Scientist: The target is a SAF domain-containing protein from unclassified Candidatus Rokubacteria, possibly just one domain of it.

Its sequence is: MAAVLHLLKGADVSLPLTVIAQEVRAGDDVTVALLPGAPTPAALPAGVLVRRVGADLSCGQLLDLVFAADRVVTW

The starting binder is a nanobody: EVQLVESGGGLVQAGGSLRLFCAASGFTGDNHIDSWLRQAPGKRREWVALILDDDITMYADSVKDRFTISRDNAKNTVSLQMNSLKPEDTAIYFCARKPLEQGYYDGRNYHYWGQGTQVTVSS

A model of the two together, with the target as the first chain:
Amino acid sequence: MAAVLHLLKGADVSLPLTVIAQEVRAGDDVTVALLPGAPTPAALPAGVLVRRVGADLSCGQLLDLVFAADRVVTW
Amino acid sequence: EVQLVESGGGLVQAGGSLRLFCAASGFTGDNHIDSWLRQAPGKRREWVALILDDDITMYADSVKDRFTISRDNAKNTVSLQMNSLKPEDTAIYFCARKPLEQGYYDGRNYHYWGQGTQVTVSS
Repeated sequence: MAAVLHLLKGADVSLPLTVIAQEVRAGDDVTVALLPGAPTPAALPAGVLVRRVGADLSCGQLLDLVFAADRVVTW
Repeated sequence: EVQLVESGGGLVQAGGSLRLFCAASGFTGDNHIDSWLRQAPGKRREWVALILDDDITMYADSVKDRFTISRDNAKNTVSLQMNSLKPEDTAIYFCARKPLEQGYYDGRNYHYWGQGTQVTVSS
């Protein structure tokens, strides 16, 4: 079980959703952070935490997530 | 070996300016989150600023509009321009870097901190 943070910048989420689904099935703790301008994905698996940078996360809160995660992935 | 080394700290009067530098060496990728944090005596560490690989920046409310983070990838340096300094900005300042995975992952978890540089703002 790993803590994984995904940073989404753009609208094409087909590959990120595939990877996220694999991580959830593997029992990982998955959080998605939406960078400014990123649309909200329609089809995230149950149990994935979604946070919007700026609205839900301050600079400090984002950095706390980044440095606590086992892996950080950008798309 | 991977290193982050801060420099540029010193003593400055309130209202003054100072520029901090973070020299990064030994990193093999070019996709990172870079950040500055600070710790004053008797206080918790606080995040000050961050910069992403496409130059998106964010700042703590306490330093917004006074501090500017920037990065020069050719020189592998991160900078923090600090203007309108106040005595409450007195702290040890650290840079930190978190490597990011693009499009897939390799399972490695690591992050790096420098040794810190002292900034003292006198009234």

Where does it sit?

Colleague: Against the target helix spanning C59 to F67 and the strand from R71 to W75. Numbering is sequential along each chain, with no antibody scheme. Every structure here, and every gain, loss or tie, is computed rather than measured.

Scientist: Each round edits the template, our best binder so far. What is the expected affinity change for R97D/G103E/N109L?

Colleague: A decrease. In the template, R97 grazes target F67, G103 makes a backbone hydrogen bond with target T74, and N109 rests against target D70. The variant has no reliable placement, so neither the charge changes nor the leucine beside an acid can be singled out.

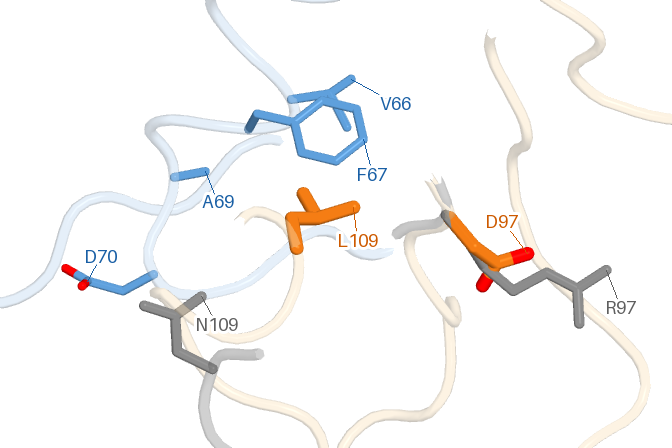
R97D and N109L overlaid on the earlier pose near target V66, F67, A69 and D70, with old side chains gray, new ones orange and target residues blue. These views use one predicted model apiece and draw its polar contacts as dashes; the description keeps to bonds found in a majority of the models.

Scientist: What does L50Q do to predicted affinity?

Colleague: Lowers it sharply. L50, in the binder's CDR2 loop, nestles against target C59, L62 and L63; with glutamine, no convincing complex emerges. Burying a polar amide in that hydrophobic patch is probably costly.

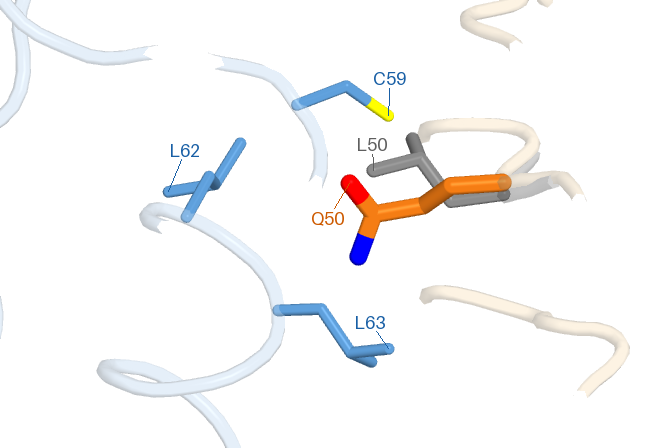
L50Q beside target C59, L62 and L63.

Scientist: Would you keep G103A or drop it?

Colleague: Either way; predicted binding hardly shifts, so the template stays. This CDR3 position trades its backbone bond to target T74 for contact with target R71, while binder I56 reaches target L35. The changes may offset each other.

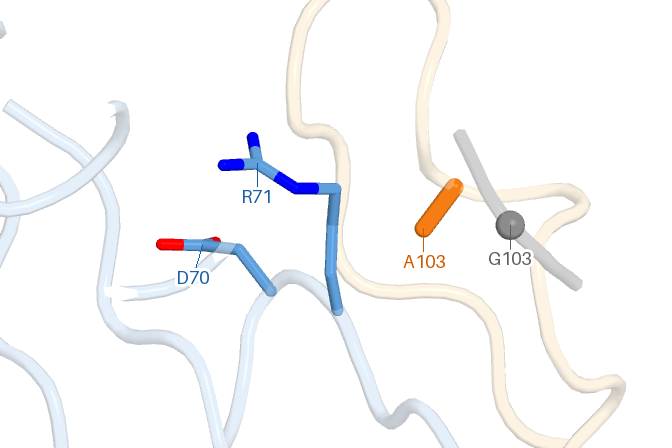
G103A near target D70 and R71, with the old binder overlaid on the new pose.

Scientist: What affinity change is expected for R108T?

Colleague: A decrease. R108, in CDR3, only brushes target D70, yet the variant cannot be placed with confidence. So faint a contact doesn't explain the loss.

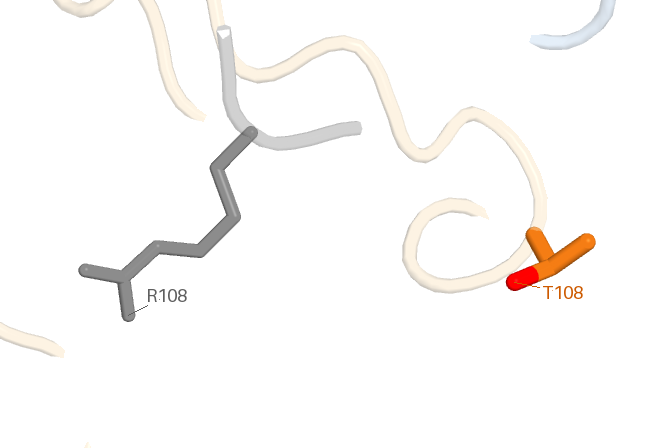
R108T overlaid on the earlier pose, with no target residue close enough to draw.

Scientist: What does Y59I do?

Colleague: Nothing meaningful; modelled affinity holds steady, and Y59 stays. Either side chain at this CDR2 position just skims target C59. Binder L52 gains contact with target L7, without evident benefit.

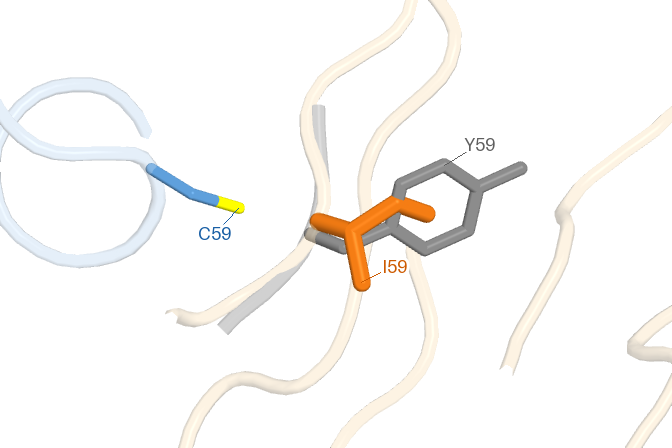
Y59I beside target C59.

Scientist: Keep or drop L100S/G107W/N109T?

Colleague: Drop it; predicted binding suffers. In the template's CDR3, L100 lies against target V72 and T74, G107 grazes target R71, and N109 meets target D70. The variant's placement is uncertain. Serine may give up useful hydrophobic packing, or tryptophan may crowd the loop, but their effects aren't separated.

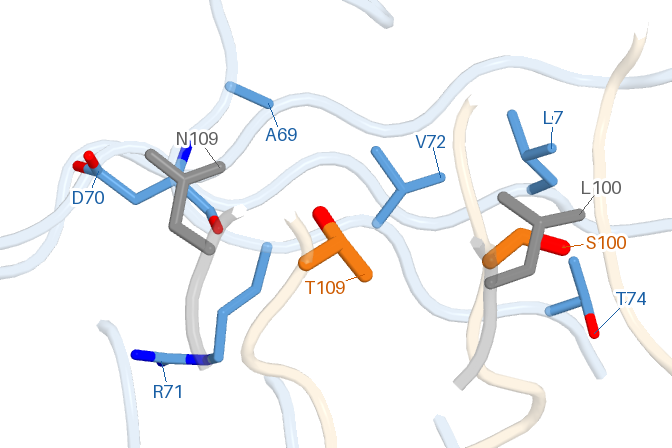
L100S and N109T overlaid on the earlier pose near target L7, D70, V72 and T74.

Scientist: What is the expected change for S35G?

Colleague: None to speak of, so the starting design remains the template. S35, in CDR1, touches target L63, whereas glycine holds no lasting contact. That small contact seems dispensable.

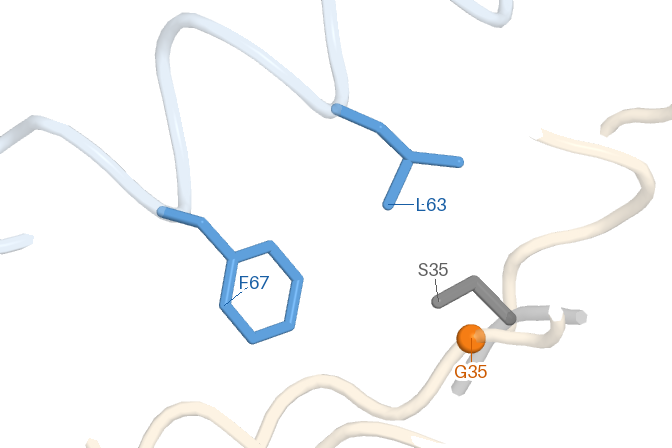
S35G near target L63 and F67.

Scientist: What does E101Y/R108P/N109T do to affinity?

Colleague: Raises it, by prediction, and this becomes the template. Y101 keeps the backbone bonds to target V72 and T74, though it loses glutamate's packing against target R71 and V73 and another bond to T74. P108 gives up a faint contact with target D70. T109 bonds to that residue's backbone and reaches target R71, which also gains a salt bridge with binder D106.

Proline may steady the loop while threonine anchors it, but no edit earns sole credit. N109T also appears in the losing L100S/G107W/N109T, so it guarantees nothing.

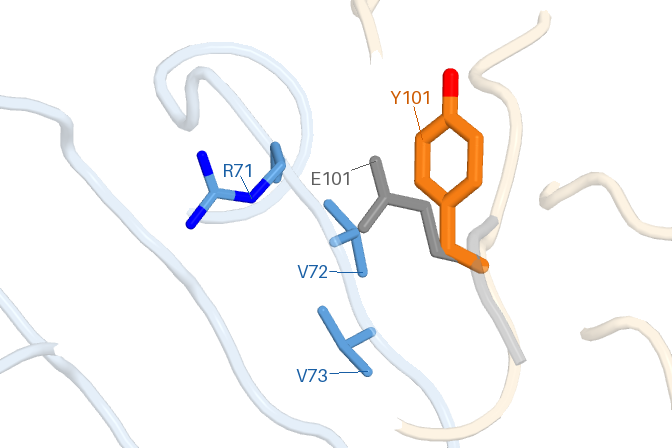
E101Y beside target R71, V72 and V73.

Scientist: Would you keep D53Y/Q102S/G103L?

Colleague: Drop it; computed binding weakens. In CDR2, position 53 exchanges a salt bridge with target K9 for packing against target T74. In CDR3, position 102 still only grazes T74, while 103 trades its backbone bond there for contact with target W75. Binder K98 also loses target V72, and binder D106 its salt bridge. The new packing apparently fails to repay these losses.

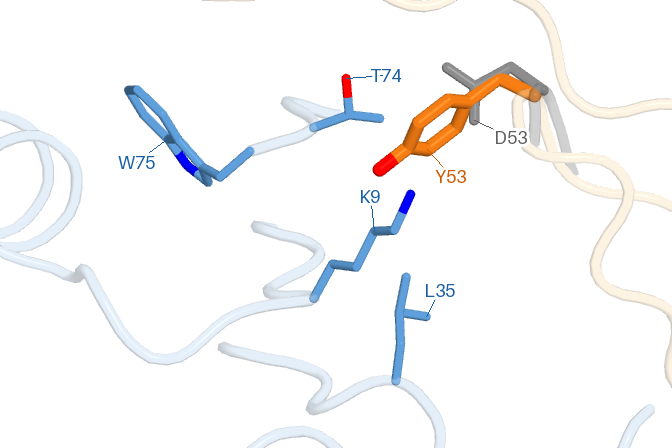
D53Y among target K9, L35, T74 and W75.

Scientist: What affinity change is expected for Y101I?

Colleague: Essentially none, so Y101 stays. Isoleucine retains the backbone bonds to target V72 and T74 and adds packing against target R71 and V73. Binder K98 loses its bond to target V66, and binder D106 its salt bridge. Backbone pairing may matter more here than side-chain identity.

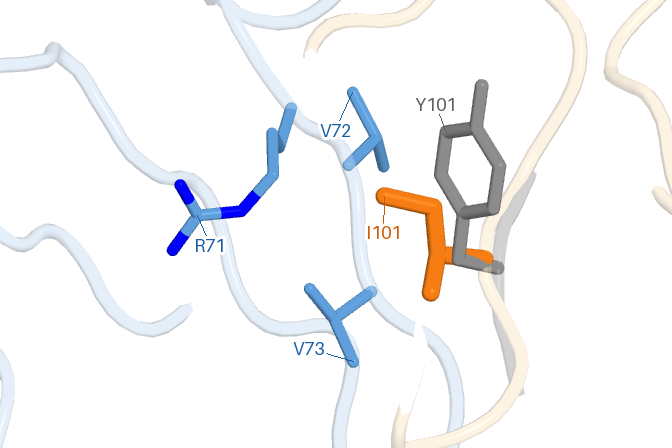
Y101I beside target R71, V72 and V73.

Scientist: What does M58V do to predicted affinity?

Colleague: Lowers it greatly. M58, in CDR2, lies across target V53, S58 and C59, and valine yields no dependable arrangement. A short, branched side chain probably cannot reach where flexible methionine does, so being hydrophobic isn't enough.

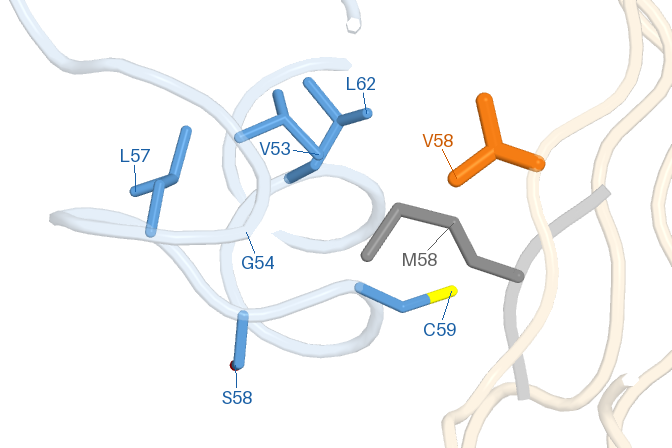
M58V near target V53, S58, C59 and their neighbours.

Scientist: Keep or drop Y104P?

Colleague: Keep it; predicted binding improves, making this the template. This CDR3 position moves from target V19 to W75, whose flat ring is a good partner for proline. Binder I56 gains target P36, and binder L100 gains target L7. Binder Y101 adds a bond to target T74 but loses one to V72; binder L52's contact with target L35 and binder D106's salt bridge also go. Proline may favor a better-fitting loop shape.

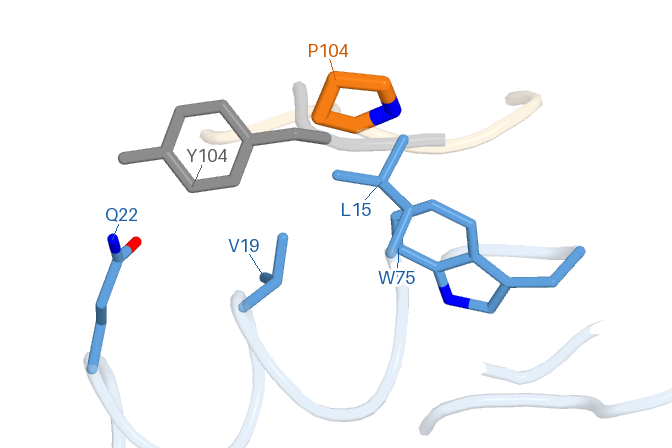
Y104P among target L15, V19, Q22 and W75.

Scientist: What is the expected affinity change for Y112P?

Colleague: A decrease. Y112, at the end of CDR3, skims target F67; proline makes no stable contact. Binder Y101 regains its bond to target V72, and binder P104 reaches target V19. However, binder Y101 and Q102 each lose a bond to target T74, and binder I56 leaves target P36. Proline may distort the loop's base.

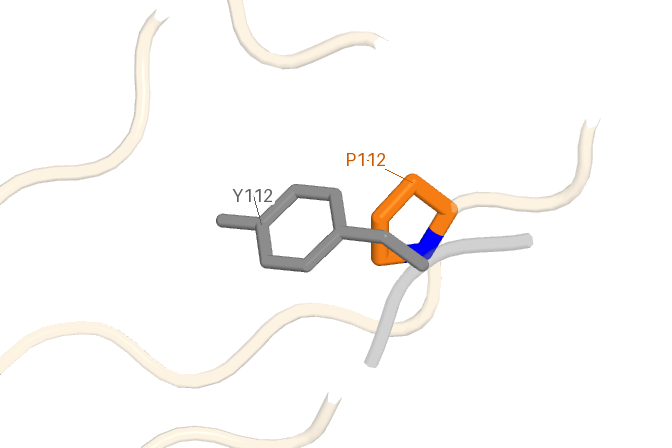
Y112P, with no target residue close enough to draw.

Scientist: What does P99E do?

Colleague: Raises modelled affinity, so it joins the template. P99, in CDR3, has no persistent contact, and glutamate only brushes target V72. Elsewhere, binder L52 recovers target L35, binder T109 meets target V72, and binder Y101 swaps a bond to target T74 for backbone pairing with V72. The benefit is probably indirect, perhaps from freeing the backbone.

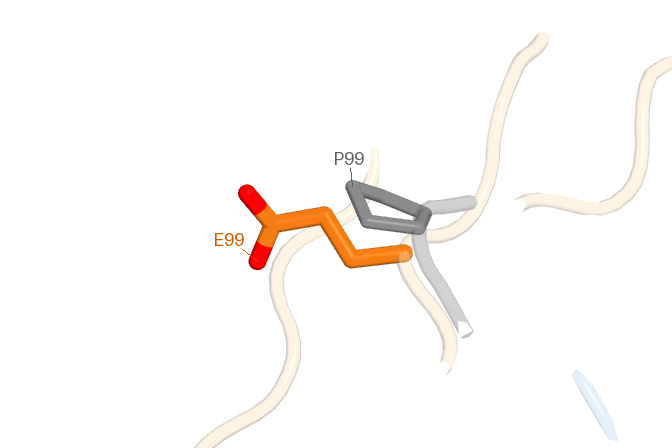
P99E, with no target residue within drawing range.

Scientist: Would you keep D106T?

Colleague: Either way; predicted binding is about level, and D106 stays. Both residues bond to target R71 through the CDR3 backbone, which may explain the tolerance. Binder Y105 gains a bond to target R71 but leaves V73, and binder T109 stops packing against target V72.

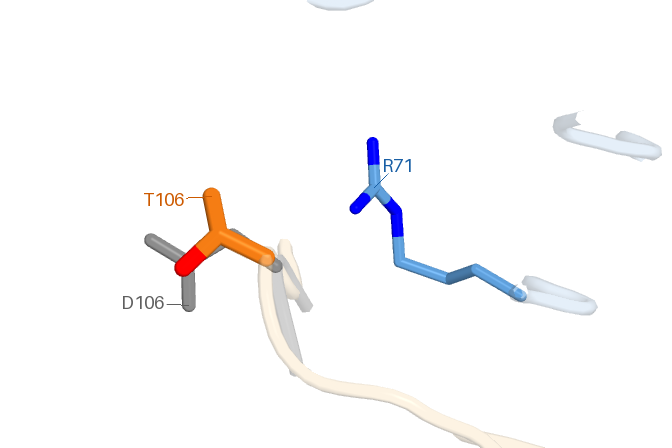
D106T beside target R71.

Scientist: And the expected change for Q102V?

Colleague: Nothing appreciable, so Q102 stays. This CDR3 glutamine skims target V73, T74 and W75, whereas valine settles against T74. Binder Y105 again trades target V73 for a bond to R71, and binder L52 loses target L35, plausibly cancelling any gain.

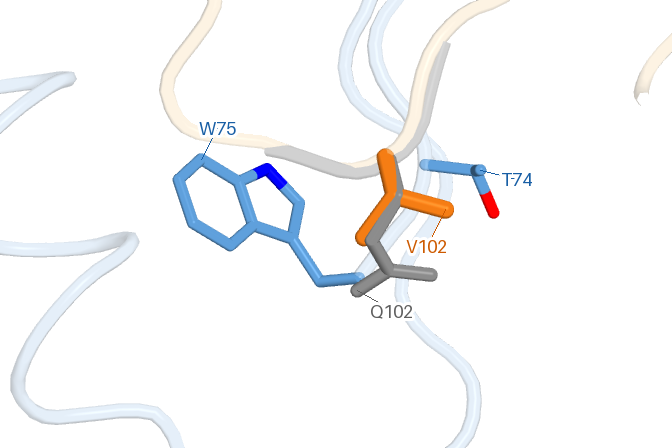
Q102V beside target T74 and W75.

Scientist: Which design comes out best overall?

Colleague: The one carrying P99E/E101Y/Y104P/R108P/N109T, all in CDR3. It is predicted to bind far better than the start, with a confidently modelled interface.

Its sequence is: EVQLVESGGGLVQAGGSLRLFCAASGFTGDNHIDSWLRQAPGKRREWVALILDDDITMYADSVKDRFTISRDNAKNTVSLQMNSLKPEDTAIYFCARKELYQGPYDGPTYHYWGQGTQVTVSS

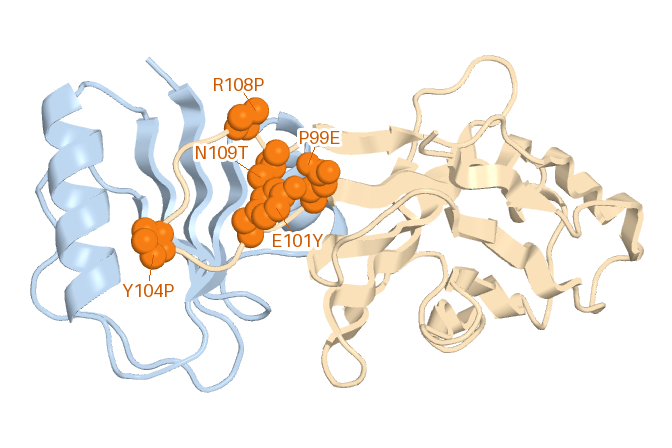
The final complex, with the target pale blue, the binder pale orange and side chains that differ from the start as orange spheres.

Scientist: So what does this target want from a binder?

Colleague: The predictions favor hydrophobic cover on and around its helix, especially leucine at binder position 50 and long, flexible methionine at 58. Framework W47 covers target G60, L63 and F67, while binder K98 bonds to the backbone of target V66 and A69, though no edit tests either.

Along the target strand, they favor backbone pairing: binder 101 with V72 and T74, 103 with T74, and 109 with neighbouring D70. Binder L100 packs alongside, and P104 rests on target W75. Binder positions 101, 102 and 106 tolerate some side-chain variation.

They argue against glutamine at 50, valine at 58, and treating proline as a general stabilizer: it is favored at 104, but disfavored at 99 and 112.